Interviewer: The starting design is a 94-residue minibinder against a DUF2513 domain-containing protein from Gammaproteobacteria.

Target: MEKFNRLVALLFGTLYEEFPVPHRLDAARFLEKVIDERDEEGAFNFSEYFESTVKWLETAGYVWVVNDYTTLDGYDIEVVLSEKGLEALRQVPSSLEGSESLGERFASFAKSRTSEALSTLISIAIGSTITGATSS

Starting design: SPAAERRRIRRLLRRVAELQRDAQALLDAVFAWPDSGDFGGTPEDEATFQSDLRSVRRYFVALAATRDRLEAGRSAGAEEILQEVRRRIRRQAQ

Backbone model:
């Protein structure tokens, strides 16, 4: 769950800053930010983890996949936020201090390597999709 | 020493480039198969094609990330990753 939250936060931060222009997401660059240098198995399996995460976000309606590419530089997926994704990221959560939207917080996280309470931010952004039936 | 580490990184970057060429040869073969006349278009053939493509993607992503780490002066874990990629490319090639 930590790996998932970190990857989704990086994806949302990148896509929020680029909206409405589709962005070519480079799996190798996200691997560097998500997988520990000593985790050989994680590094080797990351392309599938990356693709599965992006496809889950698309199936859940947060992003649209425009295209993908397999090249010498790795595996890229070209992606843009959907209307649902943009609305989730424009939220300004009352449960957190400050006036920044979730998108602004994720964008700041994507630019810096500072620790964030990502599980809280991810839960606010997409928690209704994850938690399901208890929300009516 | 710093000089020894720089020589190690240059050696590892050469290995990345060699493995990238090997992975490219696999990718070319994967994409040539549907047009070769040997591709039956069965569910089994389609599954094999997708599996082979996913495997090559793994090699390229791991190699690109390792290259980027090495270019930044970080060699931790590189030897182990390159050995595993090499083993898998050889197995997939036959």
């Amino acid at each position: 769950m930590e790996k998932f939250n970190r990857l989704v936060a990086l994806l949302f931060g990148t896509l929020y800053e680029e909206f409405p222009v589709p962005h070519r997401l480079d799996a190798a660059r996200f691997l560097e930010k998500v997988i520990d240098e000593r985790d050989e198995e994680g590094a080797f399996n990351f392309s599938e983890y990356f693709e599965s995460t992006v496809k889950w976000l698309e199936t859940a309606g947060y992003v649209w996949v425009v295209n993908d590419y397999t090249t010498l530089d790795g595996y890229d997926i070209e992606v843009v936020l959907s209307e649902k994704g943009l609305e989730a990221l424009r939220q300004v959560p009352s449960s957190l201090e400050g006036s920044e939207s979730l998108g602004e917080r994720f964008a700041s996280f994507a630019k810096s390597r500072t620790s964030e309470a990502l599980s809280t931010l991810i839960s606010i952004a997409i928690g209704s999709t994850i938690t399901g039936a208890t929300s009516s | 020493s710093p000089a020894a580490e720089r020589r190690r990184i240059r050696r590892l970057l050469r290995r990345v480039a060699e493995l990238q060429r090997d992975a490219q040869a696999l990718l070319d073969a994967v994409f040539a198969w549907p047009d070769s006349g040997d591709f039956g278009g069965t569910p089994e053939d389609e599954a094999t094609f997708q599996s082979d493509l996913r495997s090559v993607r793994r090699y390229f992503v791991a190699l690109a990330a390792t290259r980027d780490r090495l270019e930044a002066g970080r060699s931790a874990g590189a030897e182990e990753i390159l050995q595993e990629v090499r083993r898998r490319i050889r197995r997939q090639a036959q």

How does it sit?

Designer: The structures and binding effects here are all computed, so they are plausible estimates rather than measurements. The binder's second helix makes most of the contacts, with Arg57, Val61 and Ala65 facing the target. Its first helix reaches the target's loop residue Leu72, and its third lies against the target's Glu40 and Phe44.

Interviewer: What does Ala65→Lys do in the first trial?

Designer: Ala65 rests against the target's Ala28 and Leu31. Lysine is predicted to destabilize the complex severely. No reliable pose emerges, probably because a long, charged chain cannot fit this close, nonpolar contact.

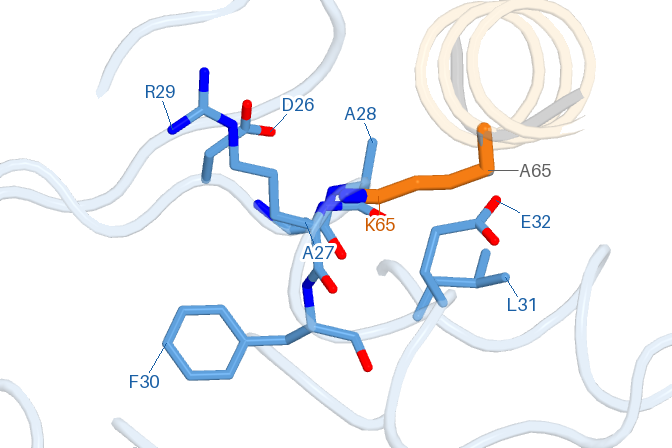
Ala65→Lys is overlaid on the starting pose, with the old side chain gray, the new one orange, and target residues, including Ala28 and Leu31, blue. Throughout, dashed lines are the polar contacts of just the one model drawn; the text follows the consensus of the predictions, so the two can differ.

Interviewer: And Arg88→Val, in the third helix?

Designer: Arg88 leans on the target's Phe44. Predicted binding is essentially unchanged, so the starting design remains the current lead. Valine also touches the ring, suggesting that this contact needs no charge.

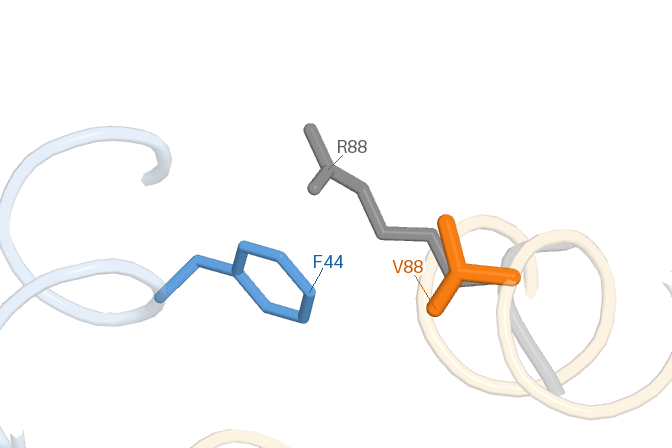
Arg88→Val is shown beside the target's Phe44.

Interviewer: What about Ala65→Thr?

Designer: This replaces the same alanine beside the target's Ala28 and Leu31, and it comes out behind in the prediction. The binder's placement is uncertain. Even a small branched side chain may be too much here.

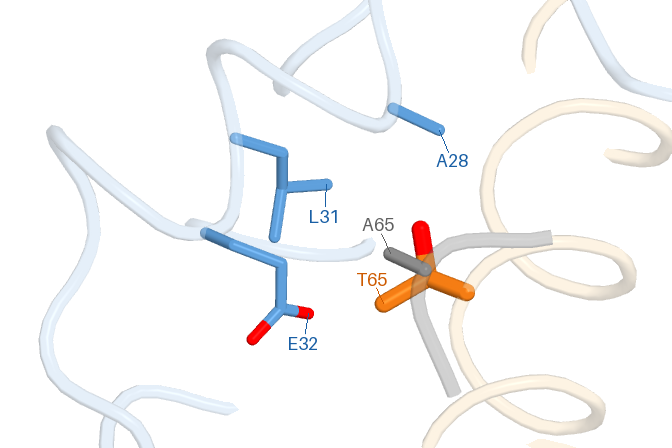
Ala65→Thr appears with the target's Ala28, Leu31 and Glu32.

Interviewer: How does Arg57→Glu fare?

Designer: Arg57 forms a salt bridge with the target's Glu51, hydrogen-bonds to its Thr70 and lies against its Tyr75. The substitution is computed to be highly unfavorable, with no dependable pose. It likely turns attraction to Glu51 into repulsion.

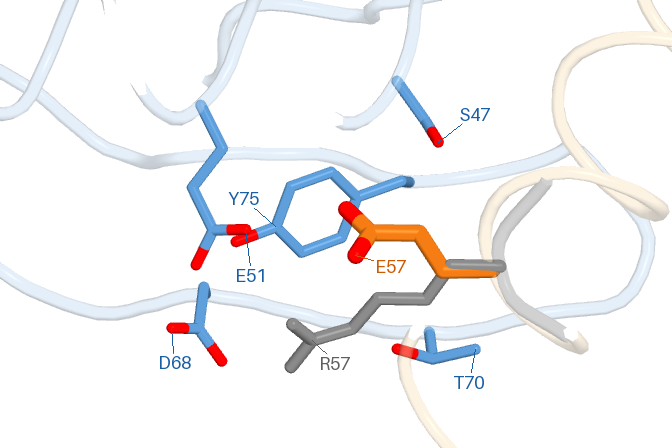
Arg57→Glu is overlaid on the starting pose near the target's Glu51, Thr70 and Tyr75.

Interviewer: What happens with Val61→Trp/Arg88→Ile?

Designer: Val61 nestles among the target's Ala27, Ser47, Gly74 and Tyr75, while Arg88 meets its Phe44. Predicted binding is greatly reduced, and no clear arrangement emerges. I suspect tryptophan's bulk, since position 88 tolerates valine, but this trial does not separate the two.

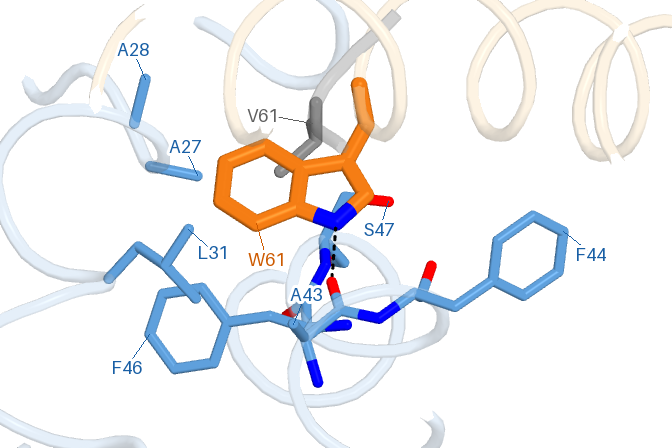
Val61→Trp is shown with the target's Ala27, Leu31, Phe44 and Ser47.

Interviewer: And Arg58→Ile, in the second helix?

Designer: Arg58 touches the target's Phe44 and pairs with its Glu48. The variant comes out about level in the prediction and is not kept. Isoleucine retains the ring contact while neighboring contacts shift, so the salt bridge seems dispensable.

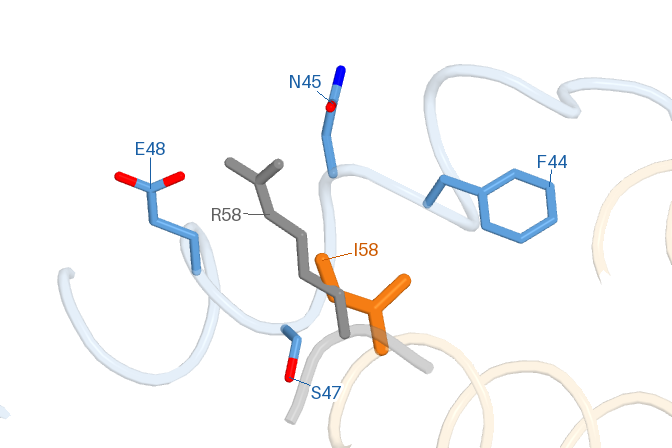
Arg58→Ile appears beside the target's Phe44 and Glu48.

Interviewer: What does Phe60→Leu do?

Designer: Phe60, on the same helix, meets the target's loop at Thr71, Leu72 and Gly74. Leucine is predicted to stabilize the complex, making this the current lead. It keeps only the Leu72 contact, while the binder's Ala76 now reaches the target's Glu37. A smaller side chain may let the binder settle more comfortably.

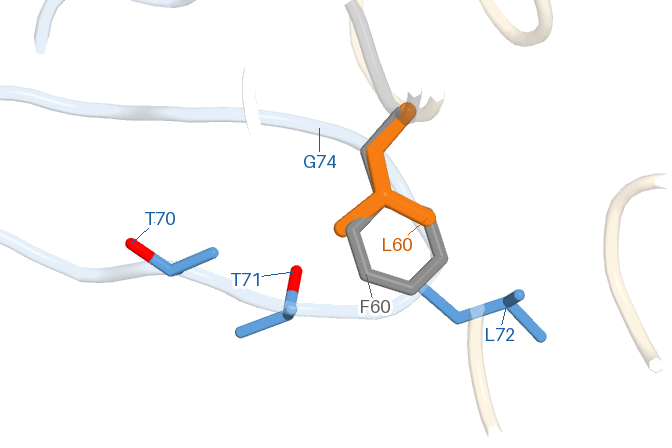
Phe60→Leu is shown with the target's Thr71, Leu72 and Gly74.

Interviewer: On that design, what about Val61→Leu?

Designer: Valine occupies the space between the target's Ala27, Ser47, Gly74 and Tyr75. Leucine comes out far behind in the prediction, without a trustworthy pose. Both are hydrophobic, so size or shape is the likely problem.

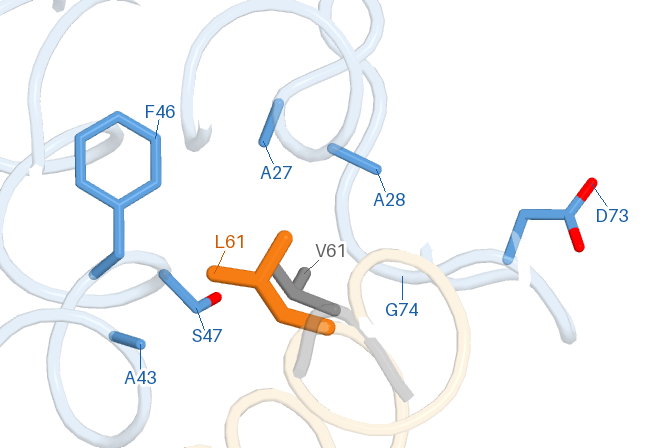
Val61→Leu appears among the target's Ala27, Ser47 and Gly74.

Interviewer: And Arg69→Tyr?

Designer: Arg69, late in the second helix, touches the target's Glu32 and Glu37 and hydrogen-bonds to its Ile35 backbone. Predicted binding is about the same, and arginine stays. Tyrosine lies against Glu37 and hydrogen-bonds to it, perhaps making up for the lost contacts.

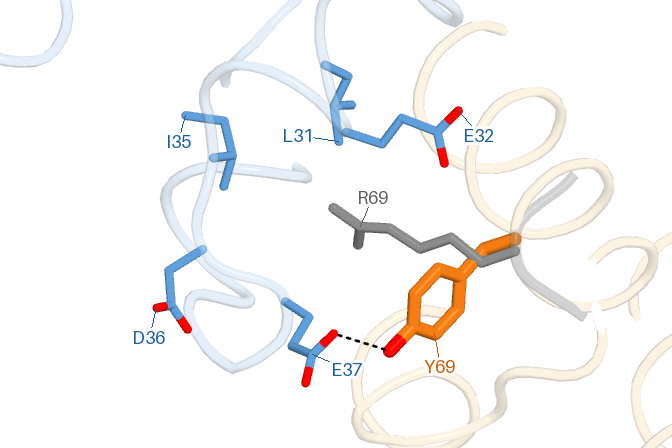
Arg69→Tyr is shown near the target's Glu32, Ile35 and Glu37.

Interviewer: What comes of Leu60→Ala?

Designer: Leu60 contacts the target's Leu72. The substitution is computed to be roughly neutral, so leucine is retained. Alanine touches the target's Gly74 instead, which fits the idea that this position needs little bulk.

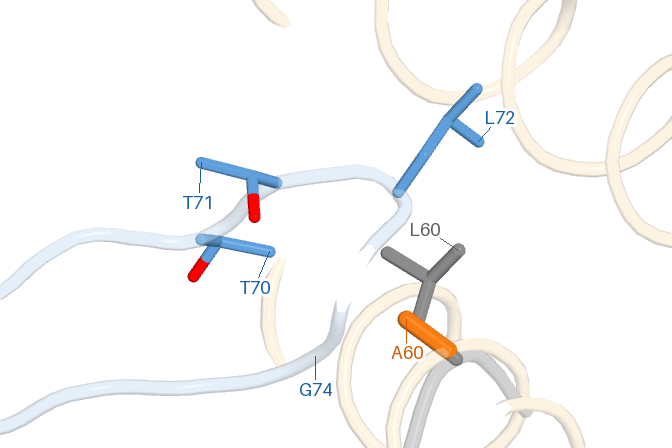
Leu60→Ala appears with the target's Leu72 and Gly74.

Interviewer: How about Arg74→Phe, in the binder's loop?

Designer: In the current lead, Arg74 only grazes the target's Glu37. Phenylalanine is predicted to destabilize the complex greatly, leaving the pose unresolved. Losing a positive charge near an acidic patch may matter, but so faint a contact does not explain so large an effect.

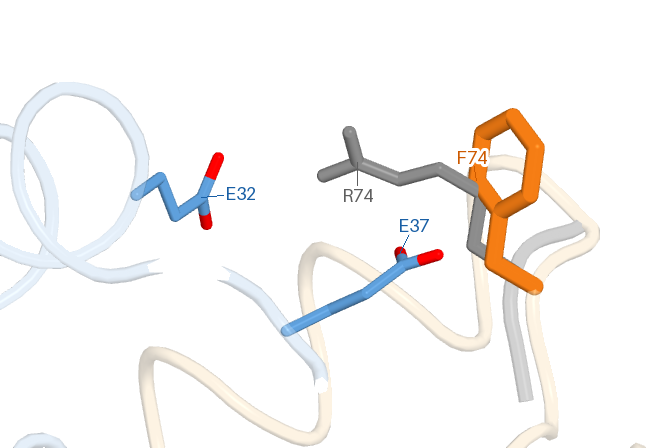
Arg74→Phe is overlaid on the earlier pose beside the target's Glu32 and Glu37.

Interviewer: What does Arg57→Tyr/Val61→Asn do?

Designer: Arg57 engages the target's Glu51, Thr70 and Tyr75, and Val61 fills the space by its Ala27 and Ser47. The pair is computed to be strongly unfavorable, with no settled pose. A lost salt bridge, a buried polar amide or both could be responsible.

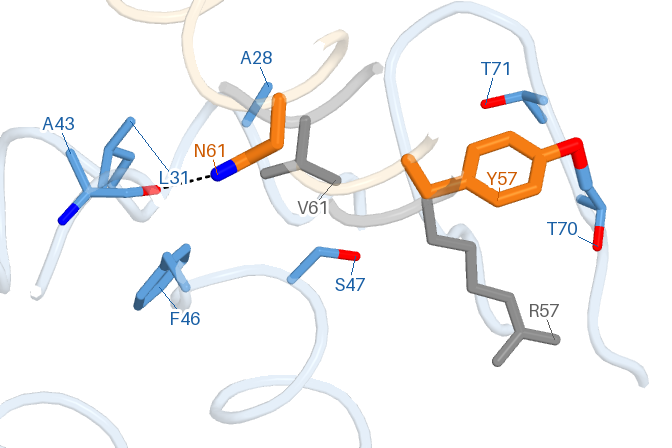
Arg57→Tyr/Val61→Asn is shown with the target's Ala28, Ser47 and Thr70.

Interviewer: And Asp68→Lys?

Designer: The binder's Asp68, on the second helix, holds its negative charge close to the target's Glu32. Predicted binding is improved, and lysine joins Leu60 in the current lead. It rests against Glu32, and relief of repulsion probably accounts for the gain.

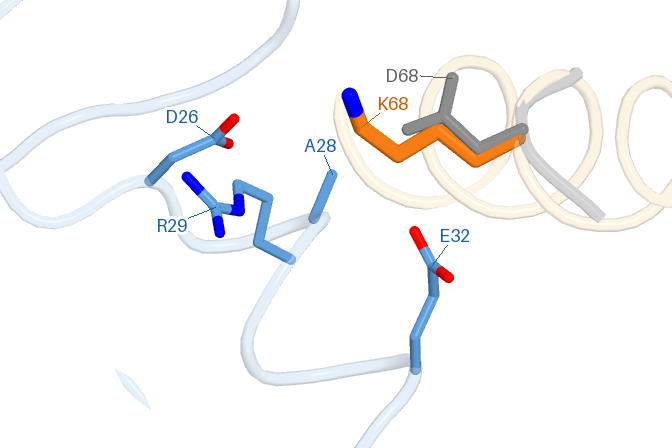
Asp68→Lys appears beside the target's Arg29 and Glu32.

Interviewer: What about Gln20→Trp, in the first helix?

Designer: Gln20 just brushes the target's Leu72. Predicted binding is sharply reduced, and the binder cannot be placed reliably. Tryptophan might crowd the target's loop, though the contacts leave the cause open.

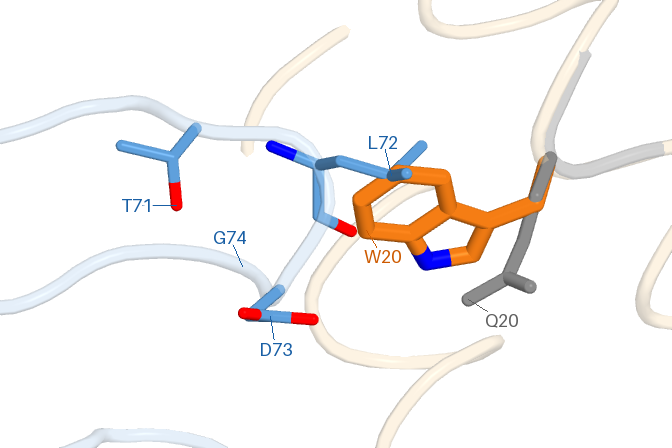
Gln20→Trp is overlaid on the earlier pose near the target's Leu72 and Asp73.

Interviewer: What happens with Glu84→Leu, in the third helix?

Designer: Glu84 lies against the target's Phe44. Leucine is computed to be favorable and enters the current lead. It touches the target's Glu40 and Phe44, and the binder's Ile81 now reaches that ring too. A nonpolar side chain likely suits the aromatic surface better than a carboxylate.

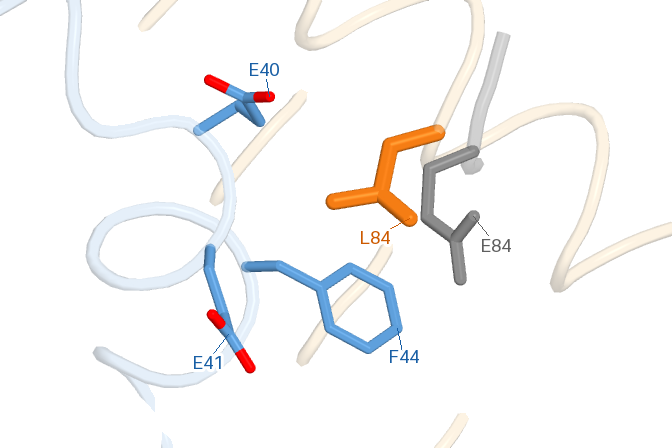
Glu84→Leu is shown with the target's Glu40, Glu41 and Phe44.

Interviewer: And Asp28→Arg/Glu80→Ala?

Designer: The binder's Asp28, in the first helix, has no lasting target contact, while Glu80, in the third, touches the target's Glu40. The pair comes out ahead in the prediction, and both are kept. Arg28 meets the target's Leu72, the binder's Gln24 hydrogen-bonds to that residue's backbone, and the binder's Leu27 joins the same loop as Leu60 lets go. Ala80 still touches Glu40, without the like charge. Either better loop packing or less repulsion could explain the gain.

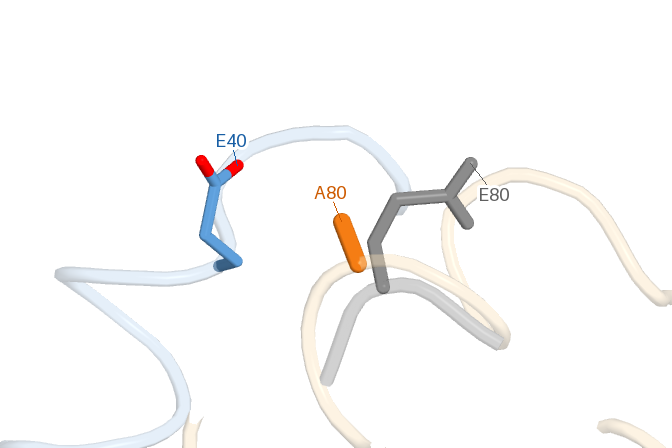
Glu80→Ala appears beside the target's Glu40.

Interviewer: How does Ala62→Leu/Ala76→Gly fare?

Designer: Ala62, in the second helix, skims the target's Leu31, Ala43 and Phe44, and the loop residue Ala76 rests on its Glu37. Predicted binding is reduced, so neither substitution is kept. Leucine presses against Ala43 and Phe44, glycine hardly reaches Glu37, and the binder's Ile81 loses the target's Glu40 and Ala43. Leucine may displace its neighbors, or glycine may loosen the loop.

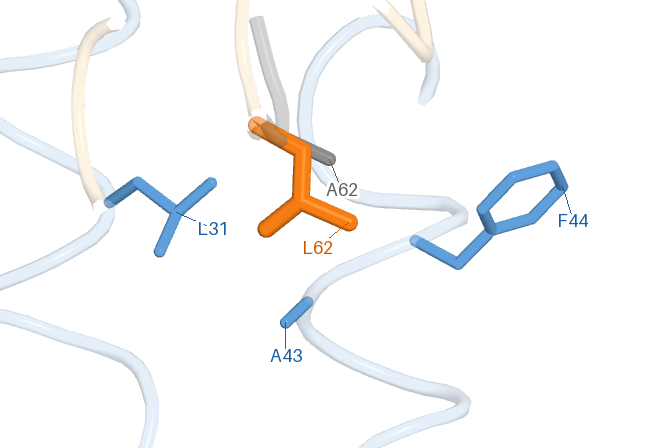
Ala62→Leu is shown with the target's Leu31, Ala43 and Phe44.

Interviewer: Which design ranks highest overall?

Designer: The one carrying Asp28→Arg/Phe60→Leu/Asp68→Lys/Glu80→Ala/Glu84→Leu. It comes out far ahead of the start in the prediction, with a confidently modelled interface.

Its sequence: SPAAERRRIRRLLRRVAELQRDAQALLRAVFAWPDSGDFGGTPEDEATFQSDLRSVRRYLVALAATRKRLEAGRSAGAEAILQLVRRRIRRQAQ

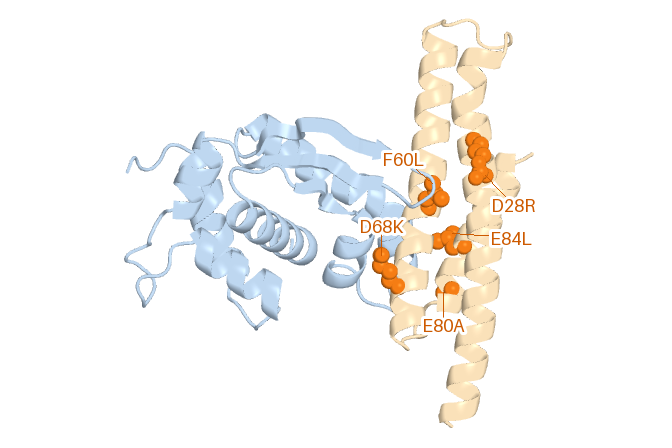
The whole complex is shown with the target pale blue, the binder pale orange and the side chains that differ from the start as orange spheres.

Interviewer: What does this target want from a binder?

Designer: The predictions favor a closely fitting second helix, with Arg57 paired to the target's Glu51, a compact valine at 61, alanine at 65, and leucine or alanine rather than phenylalanine at 60. They also favor nonpolar packing on the target's Phe44, notably from Leu84, while binder positions 58, 69 and 88 allow some variation.

Near the target's glutamates, neutral or positive side chains appear preferable, including Lys68 and Arg74. Arg28 and Ala80 are supported only as a pair. The predictions argue against acids facing those glutamates, extra bulk at 61 or 65, and large aromatic rings at 20 or 74.